# Side-chain swaps in a nanobody against an Actinomycetota cupin

The surface covered by the starting nanobody was a patch of strands and flanking loops on a cupin from Actinomycetota, whose sequence may represent one domain of the protein. All structures and binding effects described here were inferred by computation, and none was observed experimentally.

Target sequence: MTAPDNPEIGPIGDRVLYEDEHVRIWEMILEPGQRSPLHHHENDYVVVVVEGDHVTVEPDEASEERSGDGYGSVVVEPGQSVFLHKGATEVAINSGVRRYRDIQVELLG

Starting nanobody: QVQLVETGGGLVQPGGSLRLSCTASGFTDYPEVFTWYRQAPGKQRELVAVIVVYVDEKNYTDSVRGRFTISRDNTKNMVYLQMNSLKPEDTAVYYCNVNVSDSWGQGTQVTVSS

In silico complex, binder last:
Amino acid sequence: MTAPDNPEIGPIGDRVLYEDEHVRIWEMILEPGQRSPLHHHENDYVVVVVEGDHVTVEPDEASEERSGDGYGSVVVEPGQSVFLHKGATEVAINSGVRRYRDIQVELLG
Amino acid sequence: QVQLVETGGGLVQPGGSLRLSCTASGFTDYPEVFTWYRQAPGKQRELVAVIVVYVDEKNYTDSVRGRFTISRDNTKNMVYLQMNSLKPEDTAVYYCNVNVSDSWGQGTQVTVSS
Repeated sequence: MTAPDNPEIGPIGDRVLYEDEHVRIWEMILEPGQRSPLHHHENDYVVVVVEGDHVTVEPDEASEERSGDGYGSVVVEPGQSVFLHKGATEVAINSGVRRYRDIQVELLG
Repeated sequence: QVQLVETGGGLVQPGGSLRLSCTASGFTDYPEVFTWYRQAPGKQRELVAVIVVYVDEKNYTDSVRGRFTISRDNTKNMVYLQMNSLKPEDTAVYYCNVNVSDSWGQGTQVTVSS
């Protein structure tokens, strides 16, 4: 049963780079102004920023968790890494002027 | 169908100012991001400025930071680009966009000449 007009839940990243029984590793790329799909984090995960300058995270009202203080901020830097708890339902927006790329490591157990 | 109309371009001397306006309509998704781009002859369209509606966050490329200001009118789905201290290298057709849609307006020509 979907909410009115929305949301179709999409993947947390653009593509899976690696997966085994312990982790699933994603890449996400957003050009300036681009938005990710609305997505839900079913697992705890680590985000590693590869490139970018600013990202804005907009939580959905049904979100069980907000993306944490270390990622949802207005400034990002290459190499920045943060652990985030599962439960957030959100859209990421490249609010900067440089390409945003991150690697997301989902912890599967 | 997204429709974008840019206005406010013109001919101006170096050091002058112009204010560009963009009216956006016909979008089906809530407008969350507005962008300005420019395209000089023979060059690729390049980003100039971005504003994220949710947090009113504004960012600019280095070439215009400190000289250009993006803003918007919350009640009218209009976005503006105030351009001060204009330089010949700012000469281009300027385009706005909403939510980085596939639609483009005609753009508005800005010419900075001595």

Residues are numbered sequentially along each chain, not by an antibody scheme. The binder's CDR1 and CDR3 lay against the target loop from Pro32 to Arg35. Its CDR2 covered the target's strand residues His54, Thr56, Glu58 and Ile93 and reached the loop at Ser95. Each variant was built on, and compared with, the best design so far, called the current lead.

## N59H

The CDR2 swap N59H was far inferior to the starting design by the score. The binder's Asn59 had rested against target His54 and Gly96 and hydrogen-bonded to the Ser95 backbone. No reliable pose emerged with histidine, whose ring may be too bulky here.

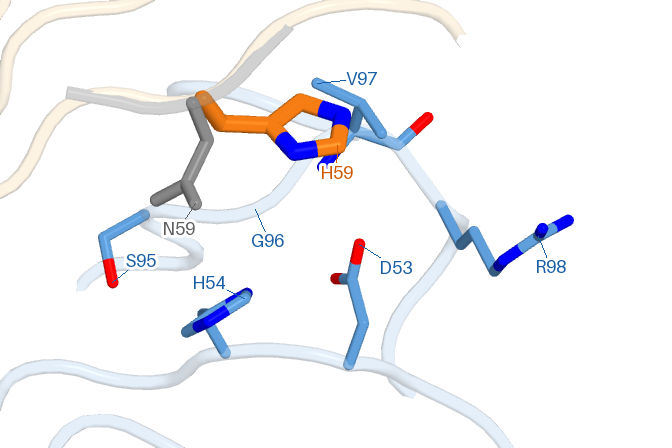
N59H overlaid on the earlier pose near target His54, Ser95 and Gly96, with the old side chain gray, the new orange and target residues blue. Here and below, any dashes link polar atoms that lie close in one sampled model; some don't hold up in repeat predictions, and the text doesn't count them.

## V50K

With V50K, also in CDR2, the variant was far inferior. The binder's Val50 had only grazed target Gly33, Ser95, Gly96 and Val97. Lysine left the complex without a dependable model, perhaps because these uncharged residues offered its charge no partner.

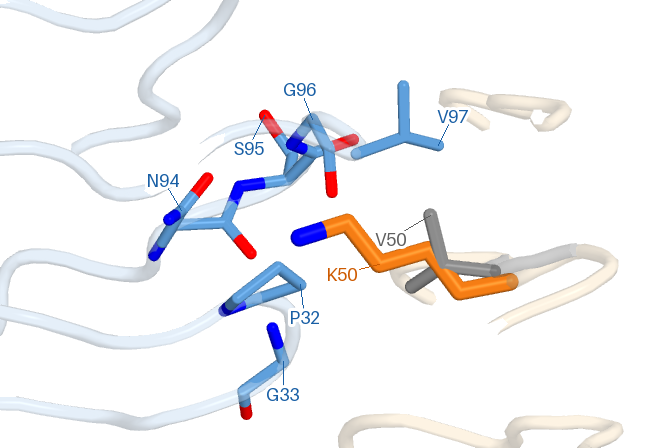
V50K overlaid on the earlier pose near target Gly33, Ser95 and Val97.

## D29P and E57M

Pairing D29P in CDR1 with E57M in CDR2 gave a far inferior result. The binder's Asp29 had formed a salt bridge with target Arg35, and its Glu57 a hydrogen bond with Thr56. Neither replacement could supply the same chemistry, and the pose became uncertain. The two effects could not be separated.

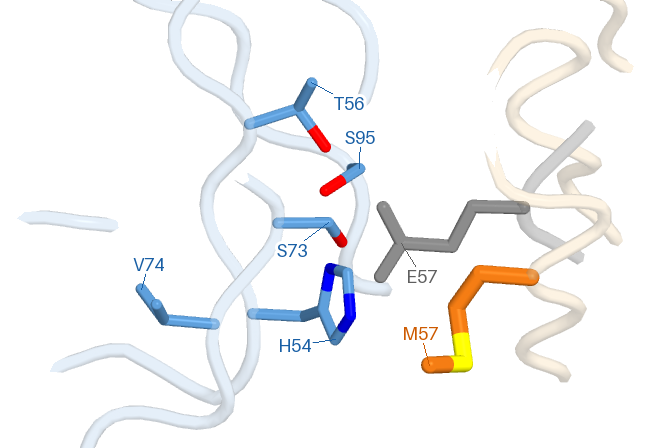
E57M beside target His54, Thr56 and Ser73.

## E32K and V50L

E32K in CDR1 together with V50L was far superior by the score, and became the current lead. The binder's Glu32 had bridged to target Arg35 but sat near the like-charged Glu58. Lysine still packed against Arg35 and turned that probable repulsion into a salt bridge with Glu58. Leu50 settled against target Pro32 and Ser95, reaching further than valine had. The pair gained even though the binder's Asp29 and Asn99 lost their contacts with Arg35, but neither swap could be credited alone.

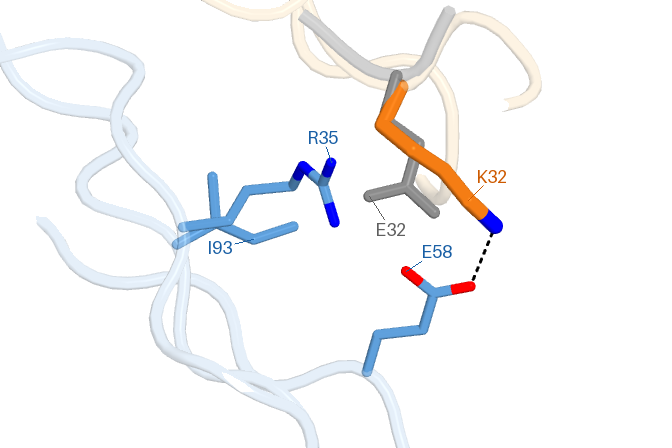
E32K among target Arg35, Glu58 and Ile93.

## Y54K

The CDR2 swap Y54K proved superior and was carried forward. In the current lead, the binder's Tyr54 had lain against target Glu58 and Tyr71, whereas lysine kept only Tyr71. Binder Val52 also lost target Ser95, and Glu57 lost a hydrogen bond to target His54. These losses did not explain the gain, although a positive charge near acidic Glu58 may have helped.

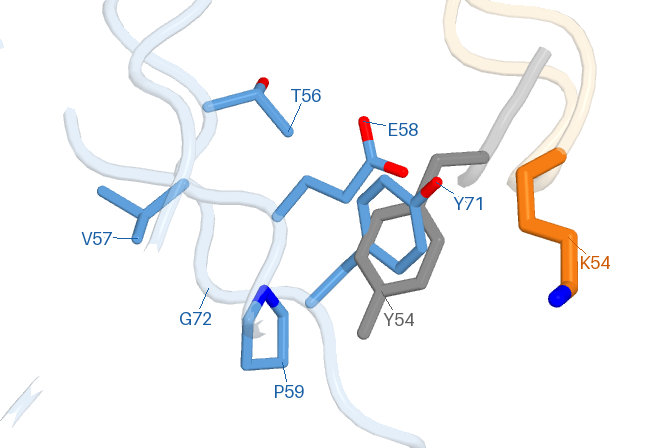
Y54K beside target Glu58 and Tyr71.

## V100N

By the score, V100N in CDR3 was inferior. The binder's Val100 had packed against target Gly33 and Gln34, and asparagine retained only Gln34. Binder Glu57 regained its bond to target His54, which did not compensate. A nonpolar side chain seemed to suit this loop better.

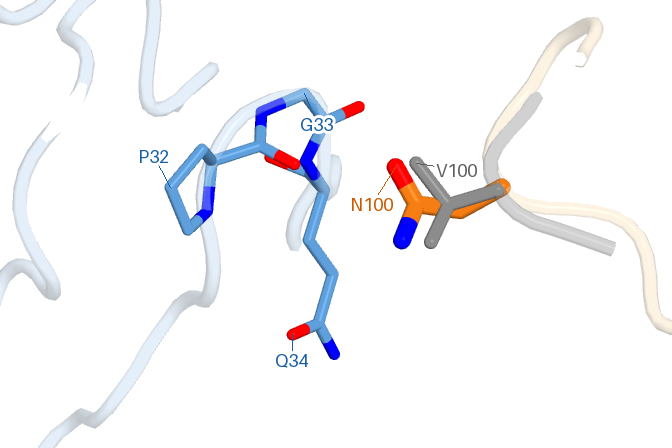
V100N beside target Gly33 and Gln34.

## V55I

V55I in CDR2 gave a superior variant, which took over as the current lead. Both valine and isoleucine rested on target Tyr71. No new partner appeared, but the extra carbon plausibly covered the aromatic ring more fully.

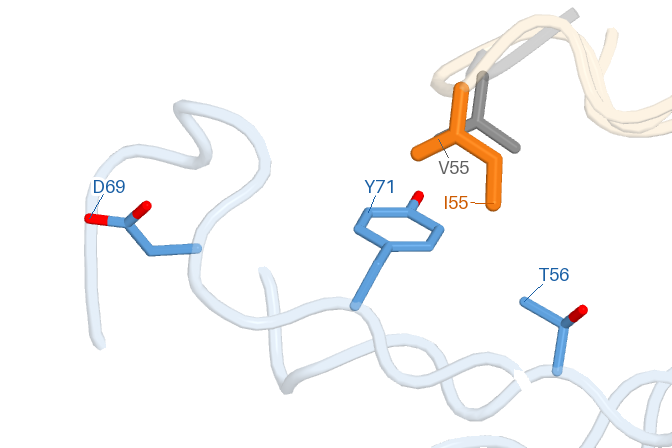
V55I near target Thr56 and Tyr71.

## L50F and E57N

The combination of L50F and E57N was far inferior. The binder's Leu50 had fitted against target Pro32 and Ser95, while its Glu57 hydrogen-bonded to Thr56 and Ser73. The variant could not be placed reliably. A crowding ring, a shortened polar side chain or both could have been responsible.

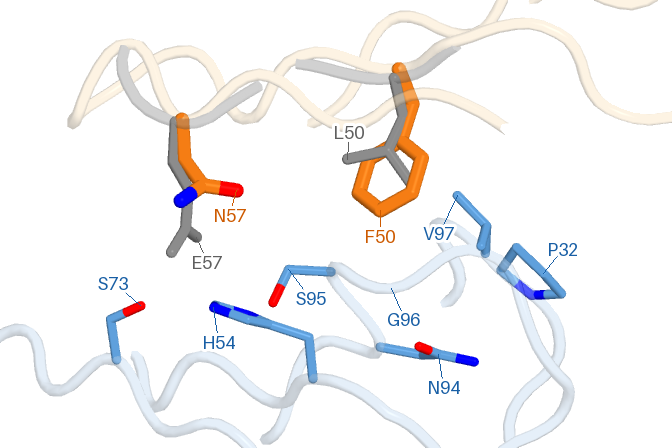
L50F and E57N overlaid on the earlier pose near target Pro32, Ser73 and Ser95.

## V33M

Swapping in methionine in CDR1, V33M, made the design far inferior by the score. The binder's Val33 had sat against target Gly33 and Arg35, but methionine met Ile93 instead and the pose shifted. Binder Lys32 lost its packing on Arg35, and Val52 lost Ile93. New links from binder Glu57 to target His54 and from Asp62 to target Arg98 did not offset this, suggesting that compact valine helped seat the nanobody.

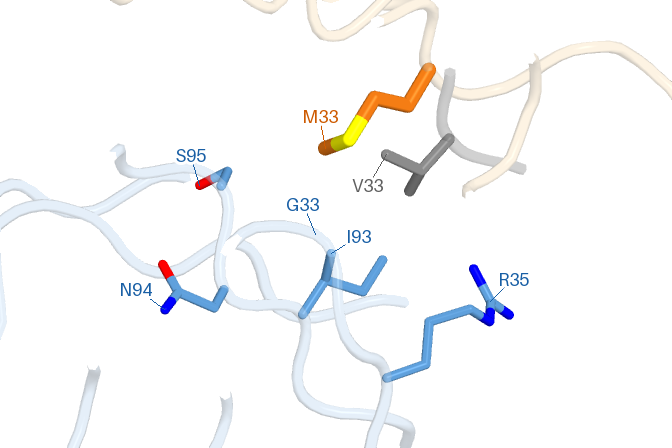
V33M near target Gly33, Arg35 and Ile93.

## K32T

K32T was inferior to the current lead. The binder's Lys32 had formed salt bridges with target Glu58 and Glu61, while lying close to the like-charged Arg35. Threonine kept the Arg35 packing but neither bridge, so the attraction to the glutamates apparently outweighed the repulsion from arginine.

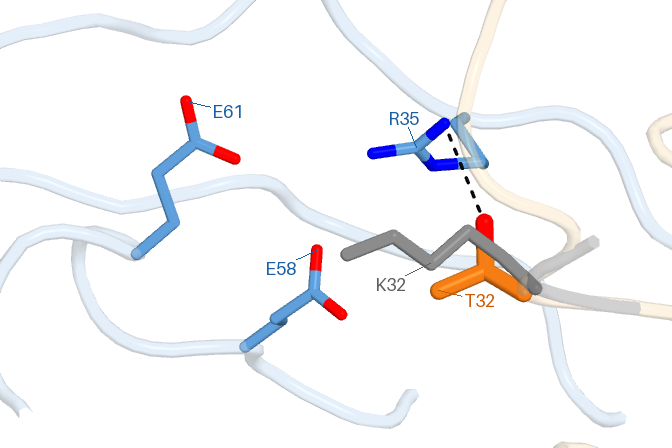
K32T near target Arg35, Glu58 and Glu61.

## I55V and E57S

A far inferior variant came from I55V with E57S. The binder's Val55 no longer packed on target Tyr71 and merely brushed Thr56 and Ser73. Ser57 only skimmed target His54, without glutamate's hydrogen bonds to Thr56 and Ser73, although binder Val52 regained Ser95. Valine had already ranked below isoleucine, and serine's short reach probably added to the cost.

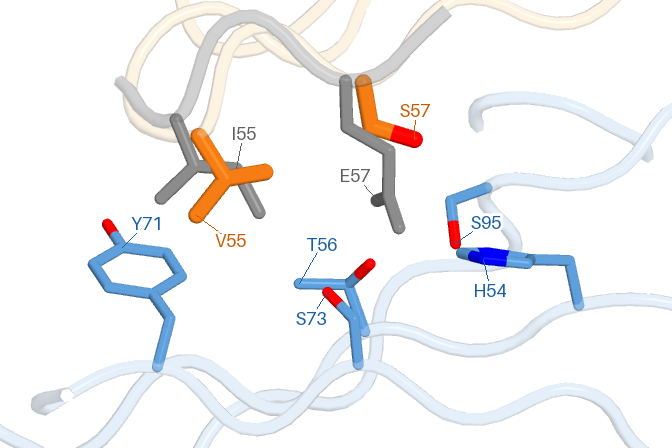
E57S and I55V near target Thr56, Tyr71 and Ser73.

## L50R

L50R was far inferior by the score. The binder's Leu50 had packed on target Pro32 and Ser95, and no trustworthy pose was found with arginine. As with lysine, a long, charged side chain seemed ill suited to this uncharged site.

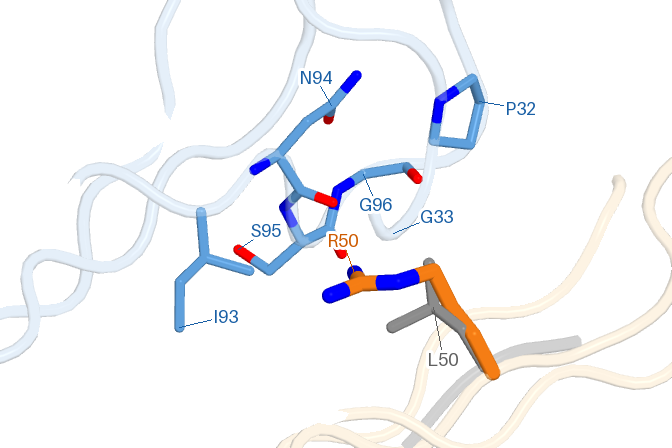
L50R overlaid on the earlier pose near target Pro32, Gly33 and Ser95.

## L50F

Made alone, L50F was far inferior, and its pose was unresolved. Phenylalanine was thus enough for a large loss without E57N. Since it is nonpolar like leucine, the space beside target Pro32 and Ser95 probably limited size or shape as well as charge.

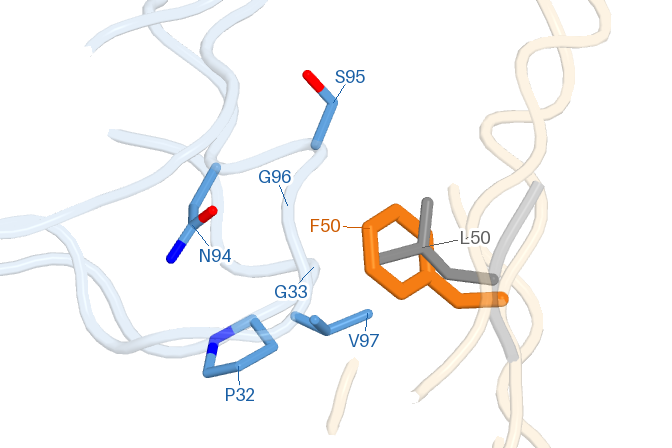
L50F beside target Pro32, Gly33 and Ser95.

## V100N with Ile55 present

Repeated on the current lead, V100N was again inferior. The binder's Asn100 held target Gln34 but gave up valine's contact with Gly33, as it had before.

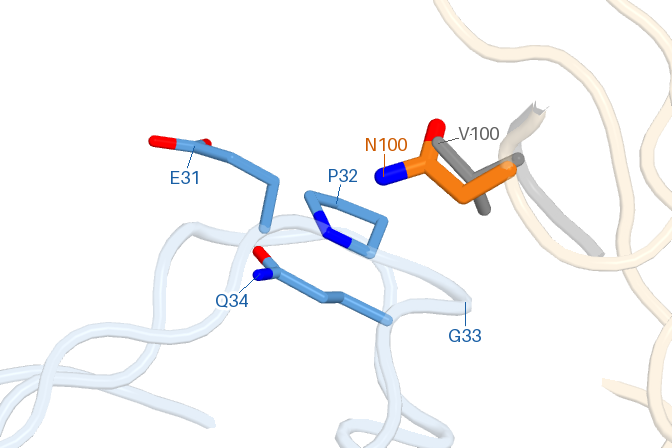
V100N next to target Pro32, Gly33 and Gln34.

## N59T and V100N

Combining N59T with V100N yielded an inferior variant. The binder's Thr59 preserved the hydrogen bond to the target Ser95 backbone and added packing on Gly96. Asn100 touched both target Gly33 and Gln34 this time, so the contacts did not explain the decline. Because V100N was inferior alone, threonine's own effect remained unclear.

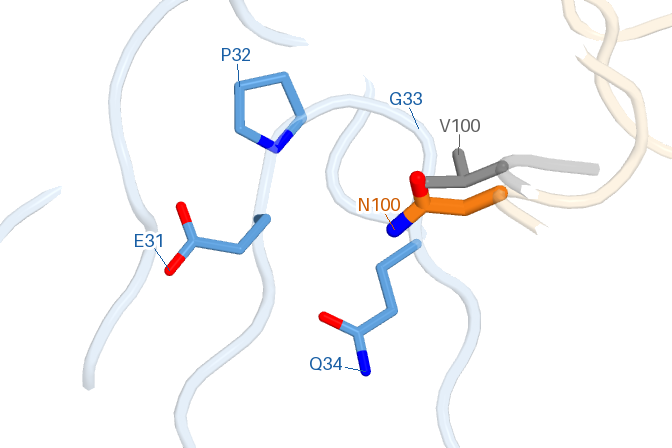
V100N alongside target Gly33 and Gln34.

## K32Y

The score placed K32Y as inferior to the current lead. The binder's Tyr32 hydrogen-bonded to the target Gly33 backbone and packed on Arg35 and Ile93, and binder Val52 regained Ser95. Lysine's bridges to target Glu58 and Glu61 were lost, however. As with threonine, a neutral residue seemed unable to replace them.

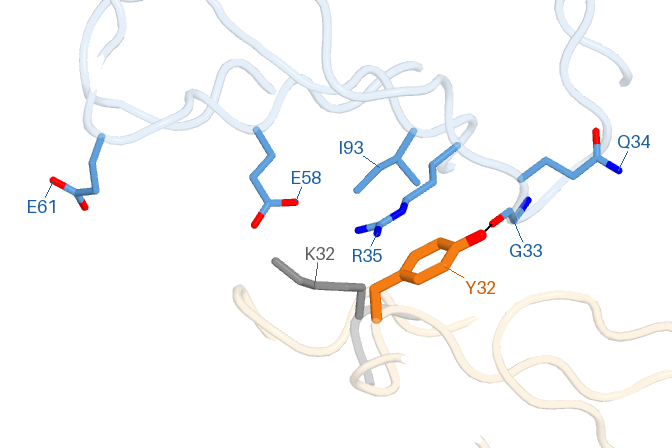
K32Y among target Gly33, Arg35, Glu58, Glu61 and Ile93.

## The best design and what the target wants

The best design carried E32K, V50L, Y54K and V55I. It was far superior to the start by the score, and its interface was predicted with confidence.

Final nanobody: QVQLVETGGGLVQPGGSLRLSCTASGFTDYPKVFTWYRQAPGKQRELVALIVVKIDEKNYTDSVRGRFTISRDNTKNMVYLQMNSLKPEDTAVYYCNVNVSDSWGQGTQVTVSS

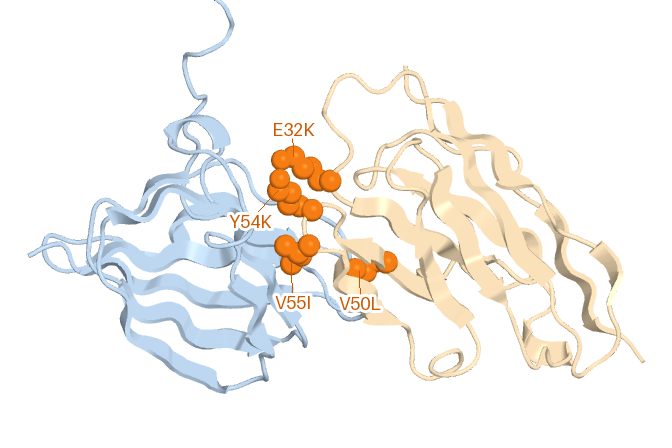
The final complex, with the target pale blue, the binder pale orange and side chains that differ from the start as orange spheres.

The predictions favored lysine at binder position 32, reaching target Glu58 and Glu61. They also favored lysine at 54, which in the final model lay on target Tyr71 and hydrogen-bonded to the Arg66 backbone. Aliphatic binder residues supplied much of the packing: Val33 and Val100 on the target loop from Gly33 to Arg35, Leu50 on Pro32 and Ser95, and Ile55 on Tyr71. Binder Leu47, Val52 and Thr61 also packed on the target but were never varied.

Two polar binder residues appeared worth keeping. Asn59 bonded to the target Ser95 backbone, and Glu57 to Thr56 and Ser73, although Glu57 was only ever replaced alongside another swap. On the binder, the predictions argued against charged or aromatic residues at 50, methionine at 33, histidine at 59, asparagine at 100 and loss of the positive charge at 32.